# Minibinder variants against an ISLre2 family transposase

The target was an ISLre2 family transposase from Bacillaceae.

Target sequence: MNIQQHLTTNSLTWKEIELDLFRALQNAFTELFTALLEDIDRQLAETRDKRRYHLKDKRRTTIQTLFGEVTFERNYYLDREQNRYTFCLIPFSV

Starting binder: MEEEIRELAGQLSDKGAEKVANKPPENYMPLMPLMKLVAKGDEGLQEREEKIKNIFEDAEKRGKPTKEDVAEVLVNLSEYYQIVRARQ

Structure prediction before any mutation:
């Protein structure tokens, strides 16, 4: 039985399908967005001015999105020109 | 949010976009029937679902996804979610 047939025969299952949809949307968005952020961070590490930005470690970062919290890891650097620590990947914030 | 998603995706290389988009279909494909079903009777949801479907179809025809595909999927997922959430 497909989802459409299920919905036409039972109103209670409609609420369950909407809940499954919300969860699936959250999972799809967070997986894709995390992969996007981590791949951008990888590219920034490869293309950075390596004489200026020295890699220290990775830091876990959490941002708020429409789909909830997204947690990802990004590289943490010593900026030798400013003599302070920074990230190269700066995502948006609300 | 749309502008920032597109800006971030613009930083991807084509190789990075392939890696991001080549996750198993189960991340996207089980979602599409649910999105289509819920979109019945809602023109805004139908438009978002159709755009995502067309992105997947076009990427398959080209043989690889692009960074623009990644951005547009994220944007349309975001817009779809906002419409469904507003119905709550």
């Amino acid at each position: 039985m497909n989802i459409q047939q299920h919905l036409t025969t039972n109103s209670l299952t409609w609420k369950e399908i909407e809940l499954d949809l919300f969860r699936a949307l959250q999972n799809a968005f967070t997986e894709l967005f995390t992969a996007l952020l981590e791949d951008i961070d990888r590219q920034l590490a490869e293309t950075r001015d390596k004489r200026r930005y020295h890699l220290k470690d990775k830091r876990r970062t959490t941002i708020q999105t429409l789909f909830g919290e997204v947690t990802f890891e990004r590289n943490y650097y010593l900026d030798r020109e400013q003599n302070r620590y920074t990230f190269c990947l700066i995502p948006f914030s609300v | 949010m749309e502008e920032e998603i597109r800006e971030l995706a613009g930083q991807l290389s084509d190789k990075g976009a392939e890696k991001v988009a080549n996750k198993p279909p189960e991340n996207y494909m089980p979602l599409m029937p649910l999105m289509k079903l819920v979109a019945k009777g809602d023109e805004g949801l139908q438009e978002r679902e159709e755009k995502i479907k067309n992105i997947f179809e076009d990427a398959e025809k080209r043989g690889k996804p692009t960074k623009e595909d990644v951005a547009e999927v994220l944007v349309n997922l975001s817009e779809y979610y906002q419409i469904v959430r507003a119905r709550q």

All structures and effects on binding were computed from models of the interface, and none was measured.

## L8D

The first mutant replaced Leu8, in binder helix 1, with negatively charged aspartate. The starting binder could not be placed reliably on the target, so the leucine's partners were unknown. The edit was predicted to impair binding. Placement stayed uncertain, leaving no contacts to explain why.

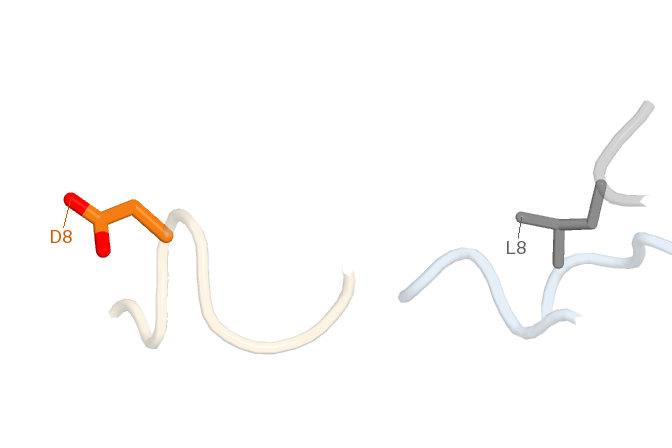
L8D, with the old binder laid onto the new pose, the old side chain gray and the new one orange; target residues, otherwise blue, are too distant to be drawn. Each close-up shows one of several predicted models, with close polar atoms joined by dashes; the text counts only contacts that most of the models share.

## L8S

The same leucine became a small, polar serine. This too was predicted to impair binding, again without a dependable pose. Both results suggested that position 8 needed a hydrophobic side chain.

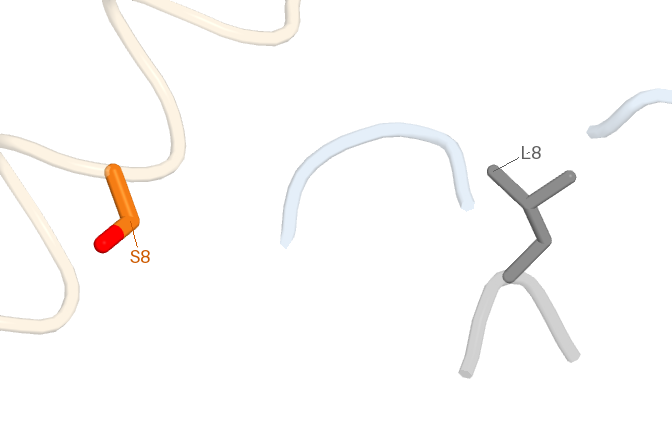
L8S, with the old binder laid onto the new pose and no target residue near enough to draw.

## E4F

Glu4 in binder helix 1, whose partners were also unknown, became phenylalanine. Predicted binding hardly changed. The aromatic ring did not settle the placement, and the starting design remained the running best.

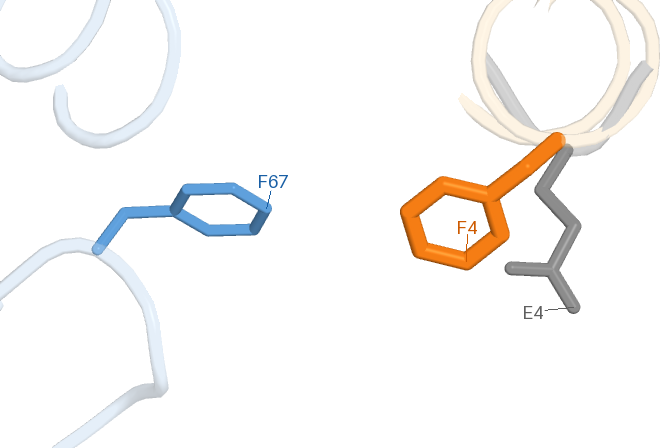
E4F and target Phe67, with the old binder laid onto the new pose.

## S13N

Ser13, in the loop after binder helix 1 and without assignable contacts, became asparagine. The edit was predicted to improve binding greatly and was carried forward. The binder now took a well-defined pose, with Asn13 resting against target Gln43 and making both backbone and side-chain hydrogen bonds. The longer amide probably reached a partner that serine could not hold.

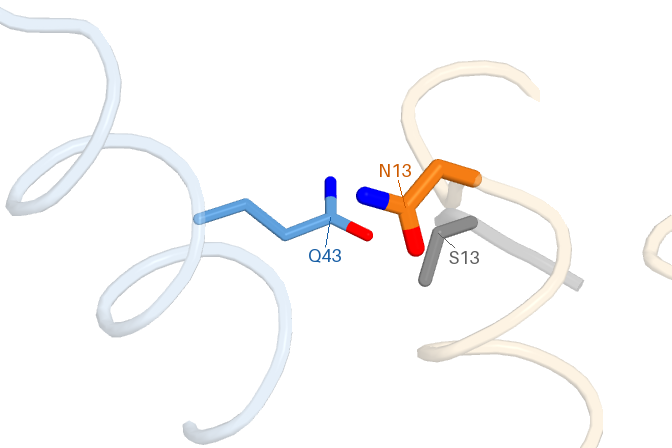
S13N beside target Gln43.

## Q11M, L12F, G16K and Y80L

In the running best, Gln11 in helix 1 touched target Ile40 and made a backbone hydrogen bond to target Gln43, while the loop's Leu12 met target Leu36 and Asp39. Binder Gly16 in helix 2 grazed target Asp39 and Gln43, and binder Tyr80 in helix 4 covered target Leu21 and Leu25. Changing them to methionine, phenylalanine, lysine and leucine, respectively, was predicted to impair binding severely. The pose became uncertain. Added bulk around the loop may have contributed, but no edit was isolated.

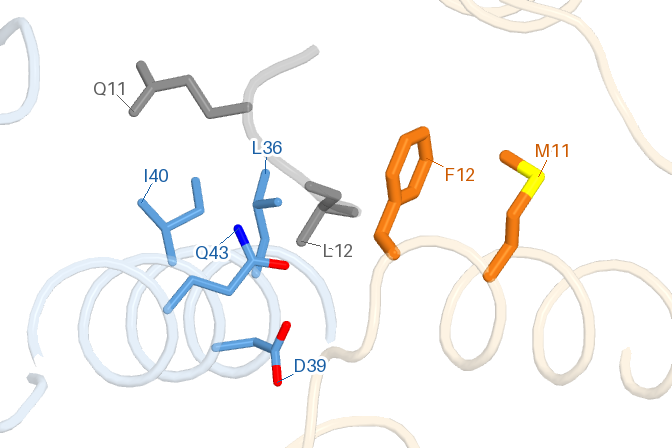
L12F and Q11M with target Leu36, Asp39, Ile40 and Gln43, the mutant laid onto the earlier pose.

## L74T

Leu74 in binder helix 4 sat against target Phe29, Leu32 and Phe33. Threonine in its place was predicted to impair binding greatly, and the binder could no longer be positioned with confidence. A shorter, polar, beta-branched side chain probably fitted this oily patch poorly.

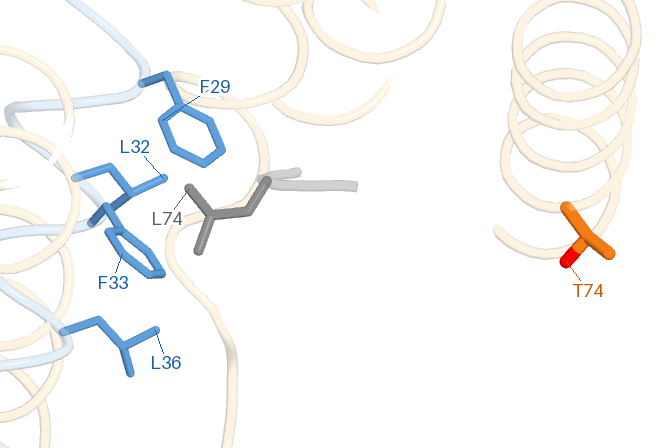
L74T with target Phe29, Leu32, Phe33 and Leu36, the mutant laid onto the earlier pose.

## K19R

Lys19 in binder helix 2, close to the similarly charged target Arg42, became arginine. Predicted binding improved, and the edit joined S13N in the running best. Arg19 lay against target Asp39 and Arg42, forming a salt bridge with the aspartate, while binder Leu8 gained contact with target Phe92. The new ion pair probably outweighed the remaining repulsion.

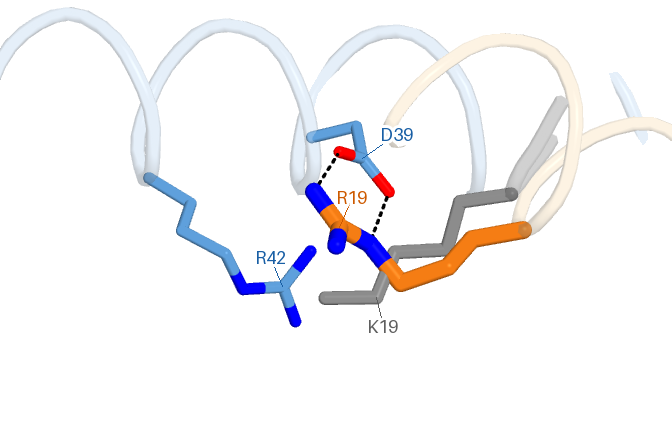
K19R beside target Asp39 and Arg42.

## P25V, N27K, Y28L and Y81I

In binder helix 2, Pro25 had no consistent partner, Asn27 touched target Ala28 and hydrogen-bonded to target Glu31, and Tyr28 brushed target Leu32. In helix 4, Tyr81 contacted target Phe22, Leu25, Gln26, Leu66 and Phe67, with a hydrogen bond to the glutamine. They became valine, lysine, leucine and isoleucine, respectively.

Together the edits were predicted to improve binding, and all were kept. Lys27 formed a salt bridge with target Glu31, Leu28 grazed target Leu25, and Val25 stayed uninvolved. Ile81 retained the tyrosine's partners except target Leu66, but lost the hydrogen bond. Elsewhere, packing shifted, with binder Leu8 and Val20 gaining target Leu36 and binder Leu74 losing target Phe33. Charge pairing, hydrophobic fit or removal of a helical proline could each have helped.

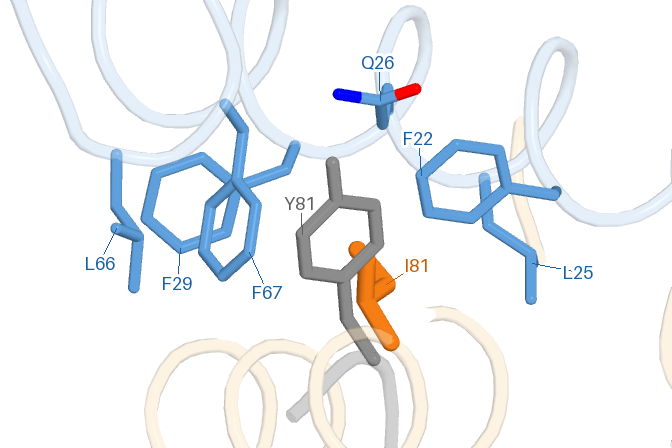
Y81I among target Phe22, Leu25, Gln26, Phe29, Leu66 and Phe67.

## A9S

Ala9 in binder helix 1, which touched target Leu36, became serine. The edit was predicted to leave binding about the same and was not kept. Ser9 only skimmed that leucine, suggesting that the alanine's contact contributed little.

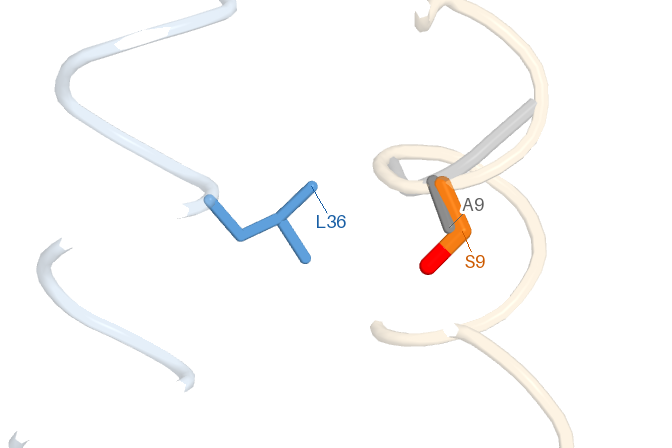
A9S beside target Leu36.

## I81K

Lysine replaced binder Ile81, which nestled among target Phe22, Leu25, Gln26 and Phe67. The prediction was impaired binding. Lys81 traded packing against target Phe67 for a hydrogen bond to its backbone, and binder Gln11, Val20 and Lys27 lost contacts. The bond probably could not repay the cost of placing a charge in a largely nonpolar site.

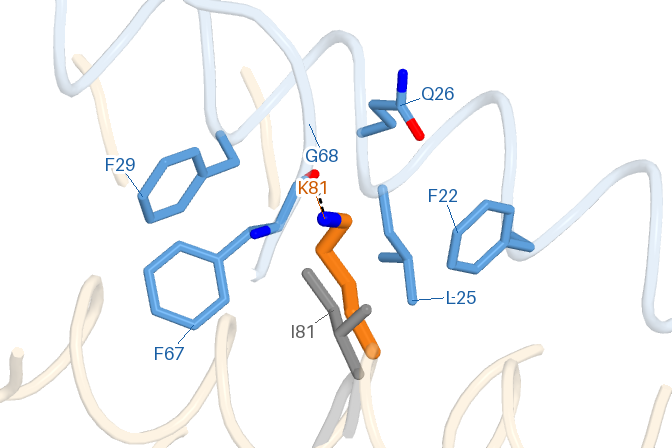
I81K among target Phe22, Leu25, Gln26, Phe29, Phe67 and Gly68.

## E4H, V38A, L77A and R85L

Binder Glu4 touched target Phe92, and Val38 in binder helix 2 met target Glu18 and Leu21. In helix 4, Leu77 lay against target Leu25 and Phe29, while Arg85 contacted target Phe22, Leu66 and Phe67 and hydrogen-bonded to that leucine's backbone. The combined edits were predicted to impair binding. His4 kept its partner, but Ala38 only brushed the target, Ala77 lost steady contact, and Leu85 retained just target Phe22. The salt bridge from binder Arg87 to target Glu18 also disappeared. The shorter side chains probably left gaps, though their effects could not be separated.

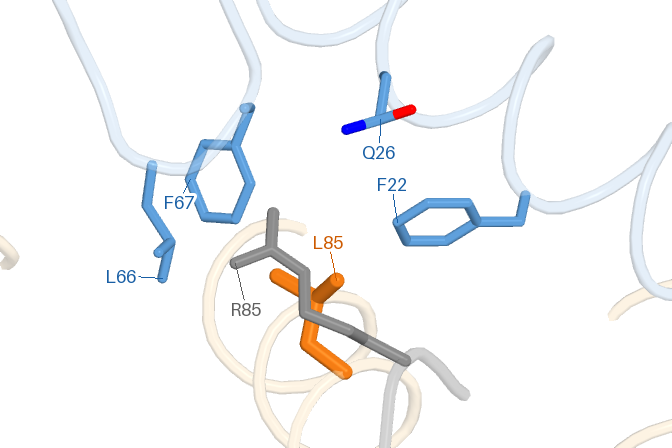
R85L with target Phe22, Gln26, Leu66 and Phe67.

## I5R

Ile5 in binder helix 1 rested on target Phe29. Substituting arginine was predicted to impair binding. Arg5 made only glancing contact with target Phe29 and Leu66, and binder Ala9, Lys23 and Gln82 lost contacts. A compact hydrophobic group apparently suited the ring better than a long, charged one.

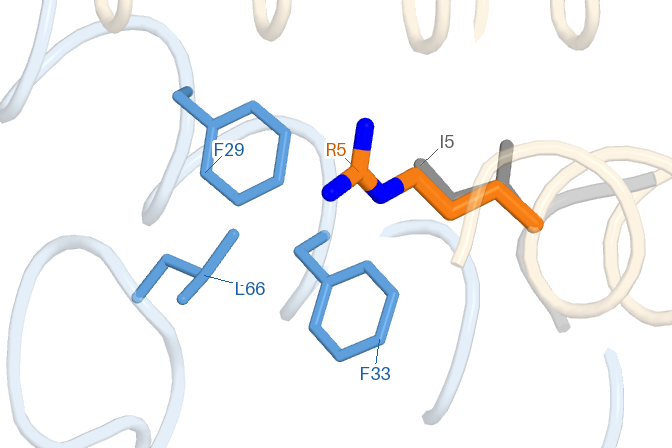
I5R near target Phe29, Phe33 and Leu66.

## L31Y

Leu31 in binder helix 2, which touched target Ala24 and Leu25, became tyrosine. Binding was predicted to stay much the same, so the running best stood. Tyr31 met target Leu21 and Ala24, probably an even exchange of packing.

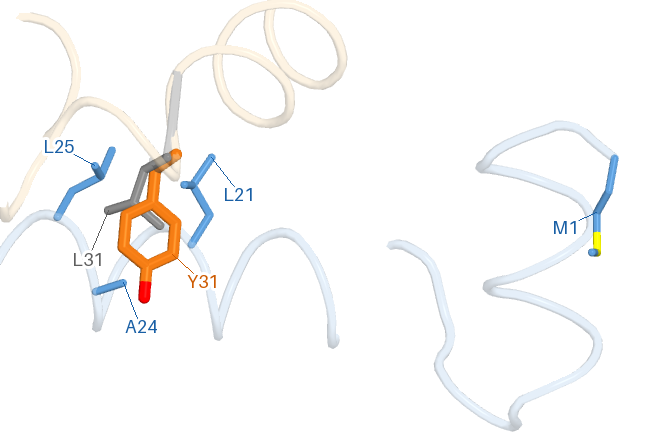
L31Y with target Met1, Leu21, Ala24 and Leu25.

## L31N

The next mutant put asparagine in place of the same leucine. Again no real change in binding was predicted, and leucine stayed. Asn31 still touched target Leu25, suggesting a site that tolerated a neutral polar group.

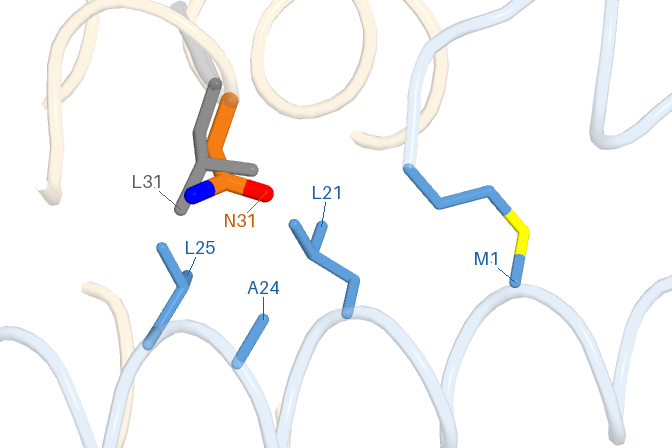
L31N with target Met1, Leu21, Ala24 and Leu25.

## I5K, L31R, L74E and I81M

This mutant put charges at binder Ile5, Leu31 and Leu74, which between them touched target Ala24, Leu25, Phe29 and Leu32. Methionine also replaced binder Ile81 beside target Phe22 and Phe67. The set was predicted to impair binding severely, and no reliable pose remained. Charging the hydrophobic face was a likely cause, consistent with I5R and L74T, but individual contributions were unresolved.

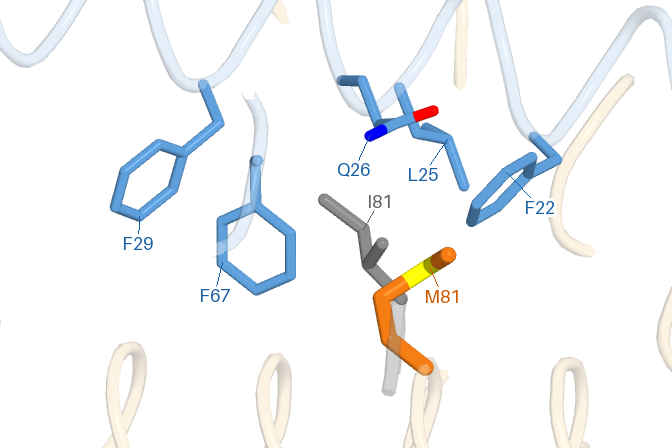
I81M with target Phe22, Leu25, Gln26, Phe29 and Phe67, the mutant laid onto the earlier pose.

## L8I, K23N, M35F and I81L

Binder Leu8 lay among target Phe33, Leu36, Leu37 and Ile40. In binder helix 2, Lys23 touched target Leu32 and Met35 touched target Leu21 and Leu25, while binder Ile81 occupied its site by target Phe22 and Phe67. Editing all four was predicted to impair binding. Ile8 lost target Ile40, Asn23 had no lasting contact, and Phe35 lost target Leu21, whereas Leu81 kept the same partners. Several small packing losses may have added up.

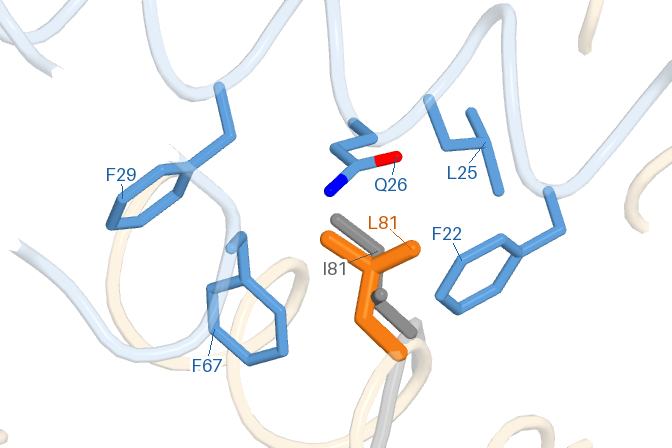
I81L among target Phe22, Leu25, Gln26, Phe29 and Phe67.

## L12H, V20A, L31V and L77I

Binder Leu12 touched target Leu36, and Val20 in binder helix 2 met target Ala35, Leu36 and Asp39. Binder Leu31 and Leu77 together covered target Ala24, Leu25 and Phe29. A large impairment of binding was predicted for this mutant. His12 moved to target Ile40, Ala20 disengaged, Val31 kept only target Ala24, and Ile77 held its partners. Binder Leu8 and Ala9 also lost target Leu36, and Asn13 no longer rested against target Gln43. Uncovering target Leu36 was a plausible cause, though no single edit could be blamed.

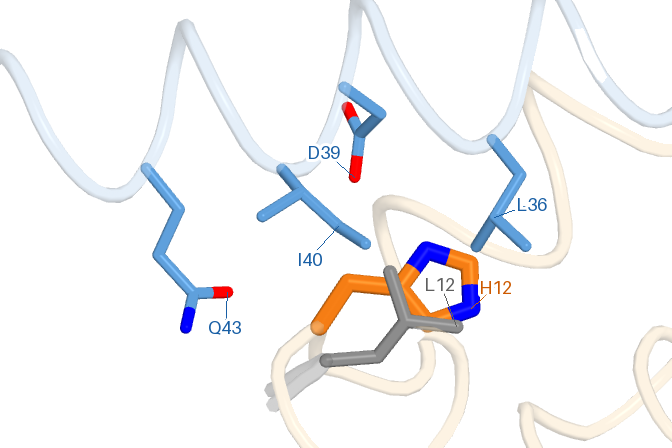
L12H with target Leu36, Asp39, Ile40 and Gln43.

## L31A

Binder Leu31, against target Ala24 and Leu25, was trimmed to alanine. Predicted binding was essentially unchanged, and the edit was not kept. Ala31 merely brushed target Leu21 and Leu25, implying that the leucine's packing was dispensable.

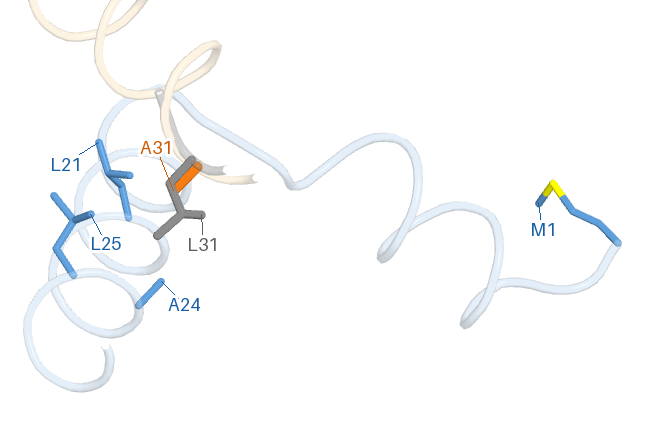
L31A with target Met1, Leu21, Ala24 and Leu25.

## The overall best design

The top-ranked design carried S13N, K19R, P25V, N27K, Y28L and Y81I, which together were predicted to improve binding greatly over the start.

Final binder: MEEEIRELAGQLNDKGAERVANKPVEKLMPLMPLMKLVAKGDEGLQEREEKIKNIFEDAEKRGKPTKEDVAEVLVNLSEYIQIVRARQ

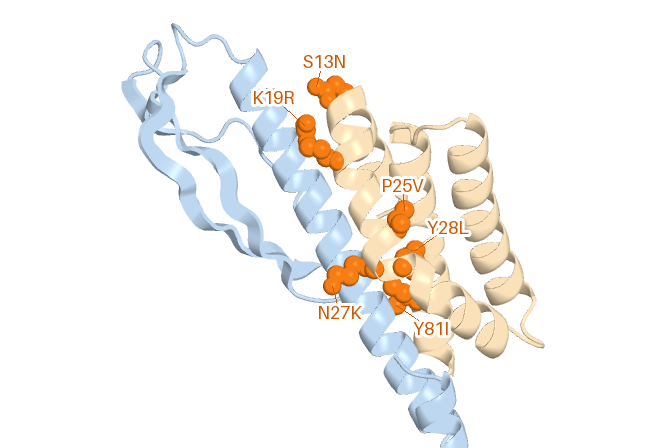
The whole final complex, with the target pale blue, the binder pale orange and side chains that differ from the start as orange spheres.

## What the target wants from a binder

The predictions favored hydrophobic coverage of the target's helical face from Leu21 to Ile40 and of its loop residues Leu66 and Phe67. Single edits supported aliphatic side chains at binder positions 5, 8, 74 and 81. Binder Leu12, Val20, Met35, Val38, Leu77 and Arg85 also lined the interface, but were changed only in groups.

Polar residues were favored where they met a matching partner. Binder Asn13 against target Gln43 gave the largest predicted gain, and binder Arg19 paired with target Asp39. Binder Lys27 paired with target Glu31, although its benefit was not isolated. Binder position 31 tolerated tyrosine, asparagine and alanine, and position 9 tolerated serine.

The predictions argued against charged or small polar residues at the aliphatic positions and, less certainly, against crowding the loop around binder Asn13 or shortening the side chains that covered target Leu25, Phe29 and Leu36.